Designing a minibinder, one question at a time

The target is a carboxypeptidase regulatory-like domain-containing protein from Planctomycetota.

Target sequence: MTAFDRVAVLVPLALLVGCGGEFQMAPVSGVVTLDGEPLANASLYFQPQRTGADPVVGPPSIGVTDEQGRYNLRAQSSDTGAVVGEHRVSISTFESRMVDPQNSDRVEIVSEERVPPRYRSPSELTYSVSRGGADDANFDLTSG

Starting binder sequence: SWLEKIKKYLEEKKIREITEEELDKILKEIQKAAFEGDEPAQELNKDIMIAVVRYKLKEGEKIDKEHLIKIIEKFYKKNQ

Here is the predicted structure of the unmutated complex.
């Protein structure tokens, strides 16, 4: 399998498949700490923000931190990255699941919340994704 | 608007039998509304995305259709 066979055929067709606009995407990764310690198993949710009169914002992105607090964003519309522009960033370690199909309010807590409310939805955190992306989109959170 | 369309569709079925293809269309409608700035759609889309990603990480397999439909139903019942 060679790179020559794929590049020439697919690129023009992909550019023609727009379904309500194309968004400039960029790779984003970083590290999350809480009180100076790596924060594992935290979800980060990047919600693109409106930047003018146009309500169209594009796809959100999500990442989940590993044991070293490292994450990589994956957008809902593509395999990697986030829309270029401003984002509201929510971070949470809480995880639950429904355990009673007849009572959707009955849940099992799989992971306790360790992140203060000011960093969750609604969050005070923002991040501006540049065209070149970032590998240092770090969040140094404090519990107090 | 998109929430009302989805609610009507789910209630019209009576059978609760939603195919993979039908669910995919519902999810795409939610995504489209969210990408276009509809805040309720953004909230529902967030709940779906987080559930899909965490389920895959924890269980190692794709979240099933029934879990996704329940997330959607819980959302529109909360917003009545």
């Amino acid at each position: 399998m060679t790179a020559f066979d794929r590049v020439a055929v697919l690129v023009p067709l992909a550019l023609l498949v727009g379904c309500g606009g194309e968004f400039q995407m960029a790779p984003v990764s970083g590290v999350v700490t809480l009180d100076g310690e790596p924060l594992a198993n935290a979800s980060l949710y990047f919600q693109p923000q409106r930047t003018g009169a146009d309500p169209v914002v594009g796809p959100p992105s999500i990442g989940v931190t590993d044991e070293q607090g490292r994450y990589n964003l994956r957008a809902q519309s593509s395999d990697t990255g986030a829309v270029v522009g401003e984002h509201r960033v929510s971070i949470s370690t809480f995880e639950s699941r429904m355990v009673d199909p007849q009572n959707s309010d009955r849940v099992e807590i799989v992971s306790e919340e360790r992140v203060p409310p000011r960093y969750r939805s609604p969050s005070e955190l923002t991040y501006s994704v540049s065209r070149g992306g970032a590998d240092d989109a770090n969040f140094d959170l404090t519990s107090g | 608007s998109w929430l009302e369309k989805i609610k009507k569709y789910l209630e019209e079925k009576k059978i609760r039998e939603i195919t993979e293809e039908e669910l995919d269309k519902i999810l795409k409608e939610i995504q489209k509304a969210a990408f276009e700035g509809d805040e309720p759609a953004q909230e529902l889309n967030k709940d779906i995305m987080i559930a899909v990603v965490r389920y895959k990480l924890k269980e190692g397999e794709k979240i099933d259709k029934e879990h996704l439909i329940k997330i959607i139903e819980k959302f529109y019942k909360k917003n009545q």

All structures and outcomes here are a model's predictions, and none has been tested by experiment.

What happens if the binder's loop residue G37 becomes phenylalanine? G37F is predicted to weaken binding greatly. The glycine only grazes target P55 and V57, yet with the ring in its place the model finds no reliable binding arrangement. There may be little room here, or the loop may need a backbone shape that glycine adopts easily. The starting design remains the current lead.

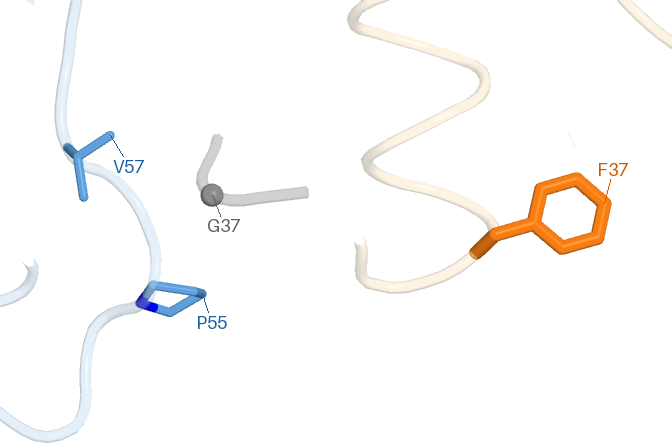
G37F overlaid on the earlier pose near target P55 and V57, with the old side chain gray, the new one orange and target residues blue. In every panel, a dashed line is a polar contact in that particular model; the text goes by what most predictions agree on, which may be fewer bonds.

How does the binder fare with A34R, G37S and K46Y together? The set is computed to be highly unfavorable and is dropped. In the current lead, A34 and G37 lie lightly against target V57, while K46 rests on target Y45. All three side chains grow, and no dependable pose emerges, so the cause cannot be traced to any one of them.

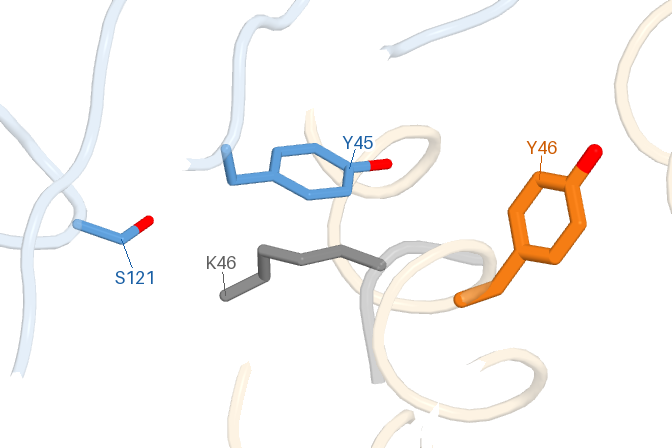
K46Y overlaid on the earlier pose, with target Y45 and S121.

What about A34V, F35V and N45L? These changes are predicted to destabilize the complex severely and are not kept. Binder F35, in the second helix, lies against target G58, P59, P60 and Q76, and its backbone hydrogen-bonds to that of V57 and G58. Binder N45 hydrogen-bonds to target Q76. Afterward the binder shifts, and none of the new residues holds a steady contact. Losing both a broad ring and a polar amide plausibly loosens the grip around Q76.

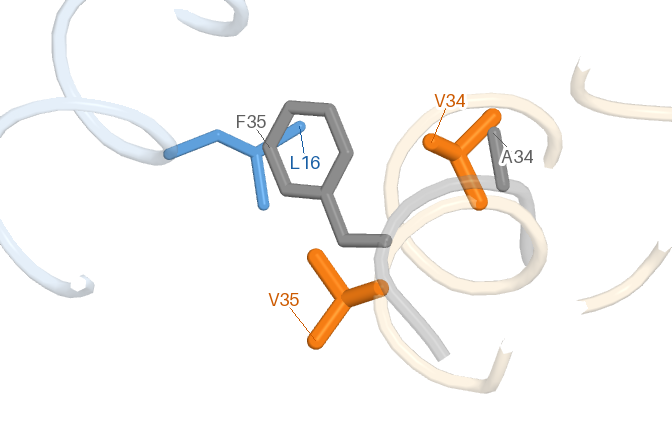
F35V and A34V near target L16, with the old binder overlaid on the new pose.

Where does a round with E36I, Q42D and K70R lead? It is expected to hurt badly, so the current lead stands. Binder Q42 normally sits against target Q47, while E36 brushes target P55 and V56 and K70 brushes target M98 and P101. The variant cannot be placed with confidence, and these modest contacts do not explain so large a loss.

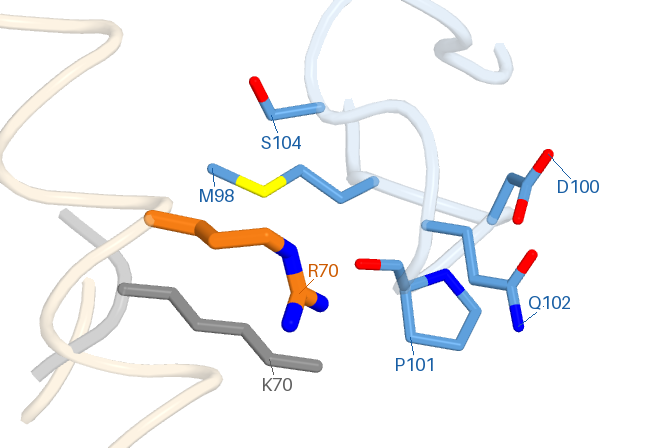
K70R overlaid on the earlier pose, with target M98, D100, P101, Q102 and S104.

What follows from F35L, G37T and K46L? Predicted binding weakens sharply, and the set is discarded. Leucine replaces both the flat ring against target G58 to P60 and the lysine on target Y45, while a branched residue replaces the loop glycine. With no trustworthy pose to inspect, any of these could be responsible.

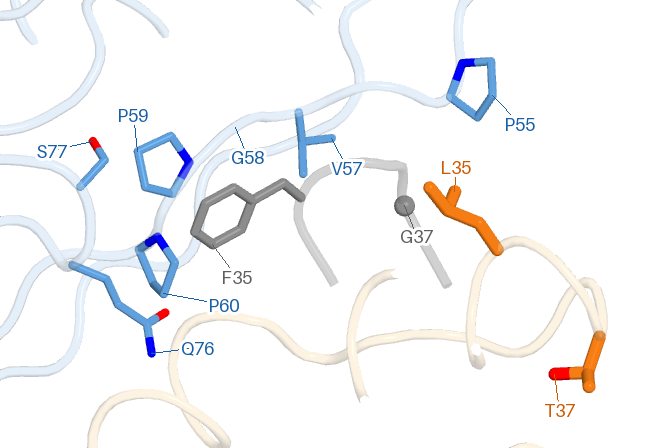
F35L and G37T overlaid on the earlier pose, with target P55, V57 to P60 and Q76.

And if the changes are G37V, K46V and K58I? The computed result is strongly unfavorable, and nothing carries forward. Binder K46 and K58 reach target Y45 and V110 with long, flexible side chains. Their replacements are shorter and uncharged, the loop again loses its glycine, and the model settles on no convincing arrangement.

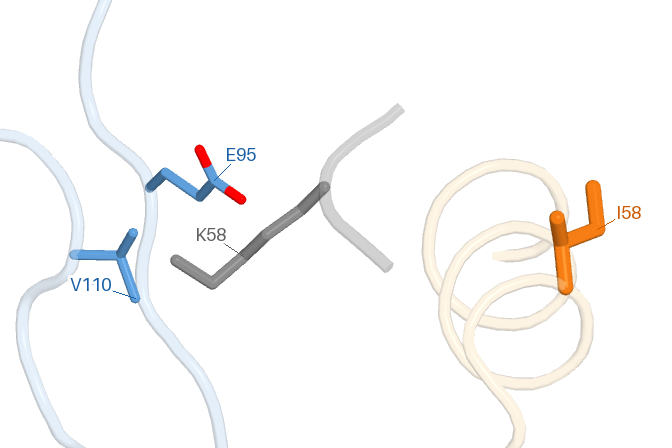
K58I overlaid on the earlier pose, with target E95 and V110.

What do E36K, N45Y and K46R do as a group? They are expected to hurt and are set aside. The binder's new tyrosine lies on target L15 and P60 in place of the hydrogen bond to Q76. Binder R46 stays on target Y45 and hydrogen-bonds to S121, while K36 remains peripheral. Elsewhere, binder Q31 and F35 leave target Q76, and M49 leaves target Y45. New contacts near the target's N-terminus apparently fail to make up for these losses.

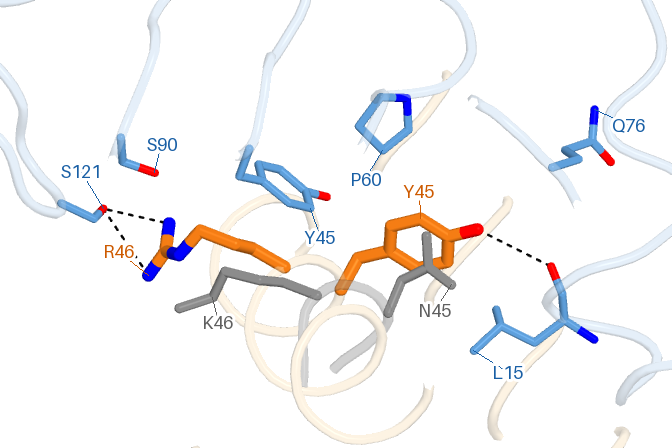
N45Y and K46R, with target L15, Y45, P60, Q76 and S121.

How does K58I behave on its own? It is predicted to leave binding about the same, and the current lead keeps its lysine. The isoleucine rests on target E95 instead of V110. Binder E59 gains a salt bridge to target R97, and binder R54 swaps a hydrogen bond to the target's S92 backbone for one to S43. This tolerance suggests that G37V, K46V or the combination caused the earlier loss.

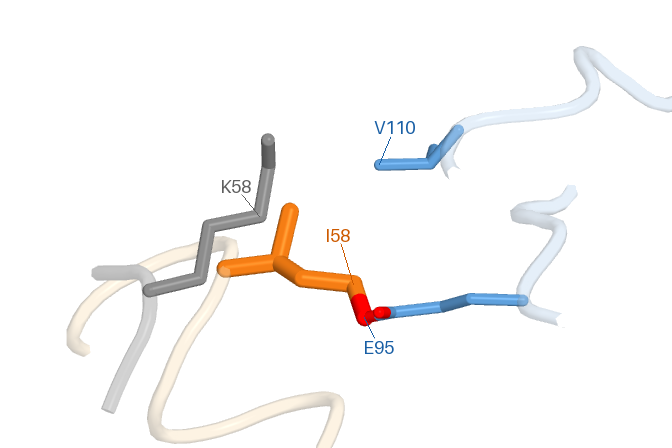
K58I, with target E95 and V110.

What does G37Y bring? The change is computed to be very unfavorable and is dropped. The glycine's light touch on target P55 and V57 gives way to no reliable pose, just as with phenylalanine. A hydroxyl on the ring does not appear to make it any easier to accommodate.

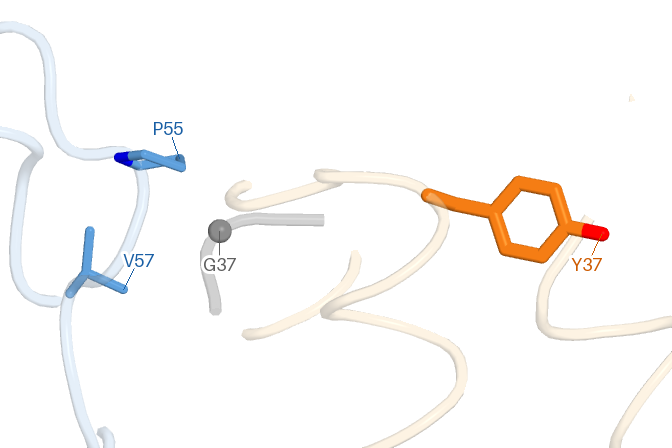
G37Y overlaid on the earlier pose, with target P55 and V57.

What does F35Y bring? It is predicted to strengthen binding, and this variant becomes the current lead. The tyrosine preserves the backbone hydrogen bonds to target V57 and G58 and the packing against G58, P59, P60 and Q76, and it adds a hydrogen bond to Q76. Flat rings sit well on glycine and proline, and here the hydroxyl likely supplies a polar partner without disturbing that fit.

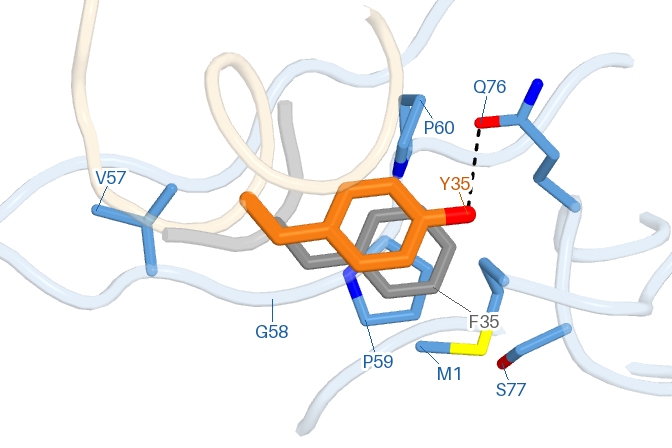
F35Y, with target V57 to P60, Q76 and S77.

How do M49T, R54N and K56I affect the current lead? They are predicted to destabilize the complex and are not adopted. Binder M49 spans target Y45, P60, S61, I62 and Q76, whereas threonine reaches only Y45 and I62 and hydrogen-bonds to Q76. Binder R54 hydrogen-bonds to target N41 and S92 and forms a salt bridge with E95, whereas asparagine merely rests on E95. Position 56 has no steady contact either way. The pose shifts and binder I50 leaves target I62, suggesting that the shorter residues lack the needed reach.

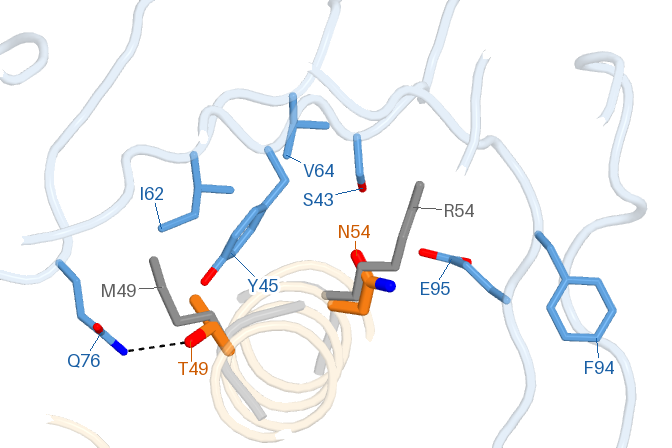
M49T and R54N, with target Y45, I62, Q76 and E95.

What comes of W2E, K58R and I63M? The trio is expected to help, and all three join Y35 in the current lead. Binder R58 keeps the lysine's contact with target V110, extends against E95 and R97, and forms a salt bridge with E95. Arginine's long, positively charged side chain suits that acidic neighbor. Positions 2 and 63 make no steady target contact before or after, but they could affect the binder's fold, so the gain cannot be assigned to R58 alone.

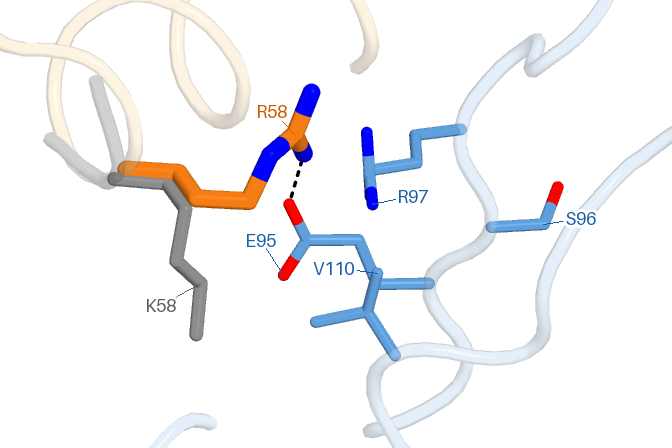
K58R, with target E95, S96, R97 and V110.

What is the effect of N45M, K46M and L57I? Together they are computed to be unfavorable, and the current lead stays. Binder M45 loses the hydrogen bond to target Q76. Binder K46, which in this lead also hydrogen-bonds to target S121, becomes a methionine that only rests against S121, though it still contacts target Y45 and bonds to it through the backbone. Binder I57 keeps the contact with target V64. The lost polar links may matter, as may binder Y35 slipping off target P60 and M49 off S61.

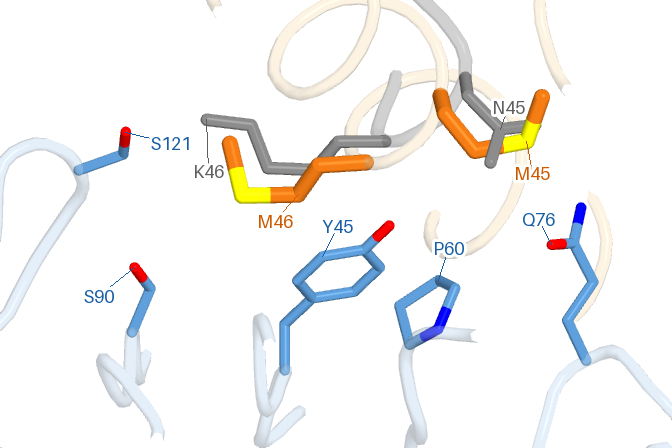
K46M and N45M, with target Y45, P60, Q76 and S121.

What if E36Q is the only change? Predicted binding is essentially unchanged, and the glutamate stays. Both residues just skim target P55 and V56, so the negative charge seems to matter little at this edge of the interface.

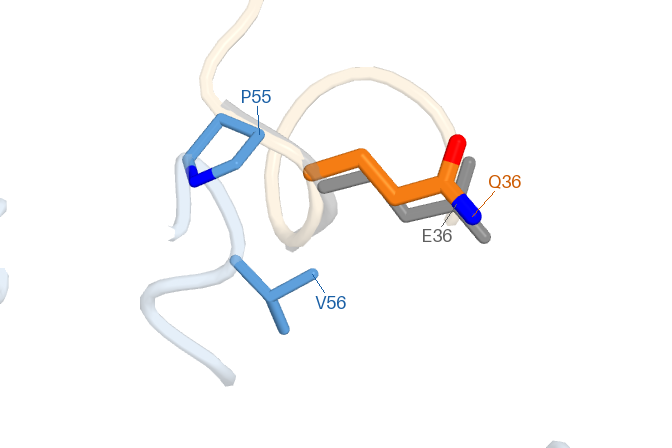
E36Q, with target P55 and V56.

How does a round of Y35S, N45I and V53A turn out? It is predicted to weaken binding severely and is discarded. Binder S35 retains only the backbone hydrogen bond to target V57. Binder I45 cannot hydrogen-bond to target Q76 as asparagine does, and A53 scarcely reaches target I62, where valine packs. The binder shifts, and its Q31 and M49 also leave Q76. Several supports go at once, so their shares are unclear.

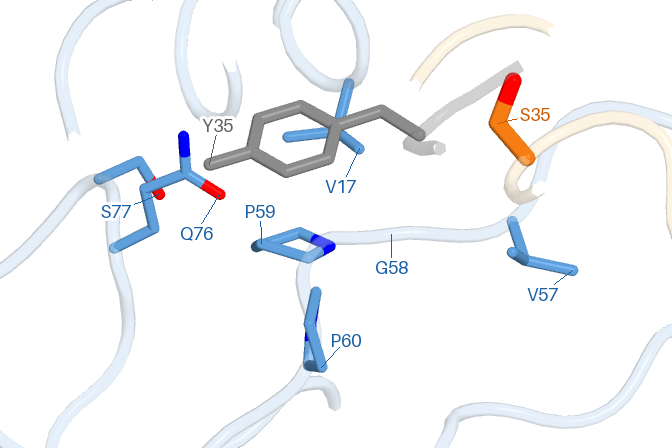
Y35S, with target V57 to P60, Q76 and S77.

What about Q31N, Y35A and E36Q? The combination is expected to hurt and is not kept. Binder N31 turns a packing contact with target Q76 into a hydrogen bond, and Q36 stays peripheral. However, A35 keeps only the backbone link to target V57, the pose moves, and binder K46 loses its bond to target S121. Since E36Q alone is neutral, the missing ring is a likely cause, though Q31N is not tested separately.

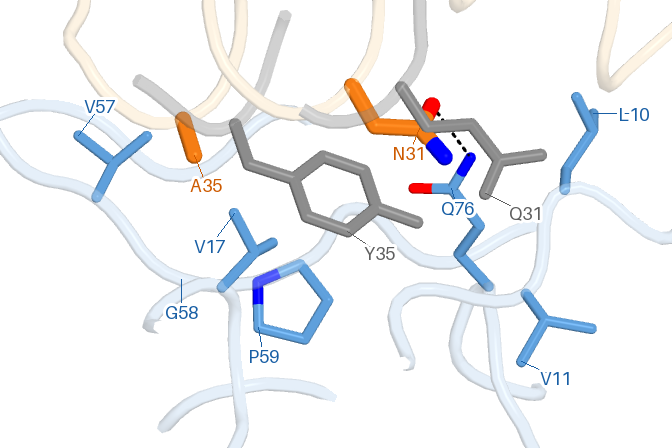
Y35A and Q31N, with target V57, G58, P59 and Q76.

What happens with Y35Q, L57M and R58W? The complex is predicted to be destabilized, and the current lead holds. Binder Q35 preserves the backbone bonds and the packing on target G58 and P59, but loses P60 and Q76. Binder M57 still meets target V64. Binder W58 lies on target E95 and V110, with a hydrogen bond replacing the salt bridge to E95. Binder E59 gains a salt bridge to target R97, which seemingly does not offset the lost ring and charge.

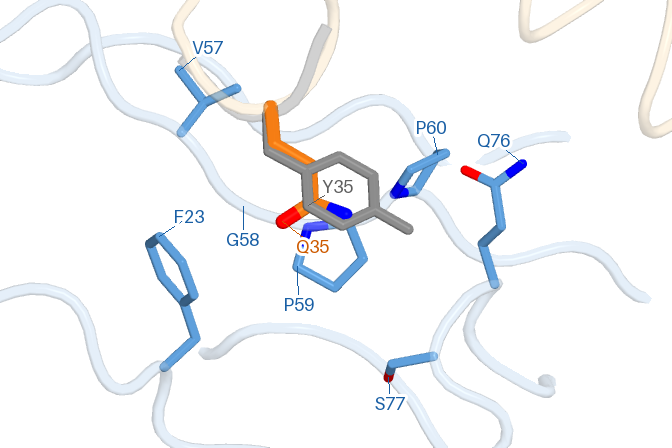
Y35Q, with target V57 to P60, Q76 and S77.

What does G37W do? It is computed to be strongly unfavorable and is dropped. The glycine only grazes target P55, and with tryptophan no credible pose is found. Every variant that replaces G37 loses its pose, consistent with tight space or a need for glycine's flexibility, although only the aromatic replacements are tested alone.

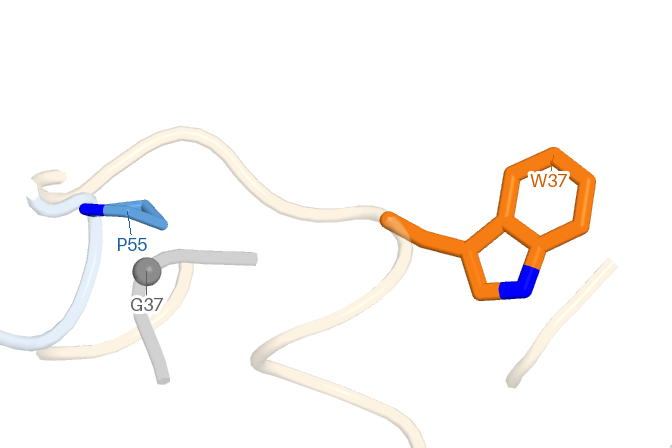
G37W overlaid on the earlier pose, with target P55.

The best design overall carries W2E, F35Y, K58R and I63M. It is predicted to bind far more strongly than the starting design, and its interface is modeled with confidence.

Final binder sequence: SELEKIKKYLEEKKIREITEEELDKILKEIQKAAYEGDEPAQELNKDIMIAVVRYKLREGEKMDKEHLIKIIEKFYKKNQ

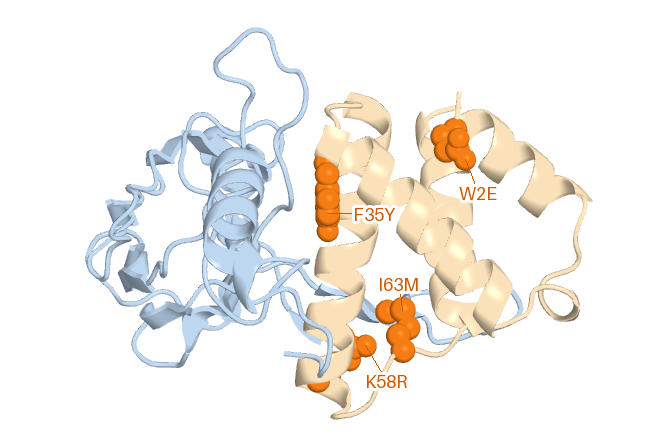
The whole final complex, with the target pale blue, the binder pale orange and side chains that differ from the start as orange spheres.

For this target, the predictions favor an aromatic ring at binder position 35, with tyrosine the best tried, covering target G58 to P60 and hydrogen-bonding to Q76. They favor glycine at binder position 37. Evidence for the other positions comes mostly from grouped changes and is less certain. Target Q76 appears to suit the amides of binder Q31 and N45, and target Y45 and S121 the long, polar K46. Hydrophobic binder residues M49, I50, V53 and L57 cover the surface around target Y45, I62 and V64. Arginines at binder positions 54 and 58 pair with target E95, although 58 also tolerates isoleucine in place of lysine.

The predictions argue against bulk at binder position 37, against removing the ring at 35, and against sets of changes that give up the hydrogen bond at 45 or shorten 49, 53 and 54. New contacts elsewhere do not appear to repay the loss of those around target Q76.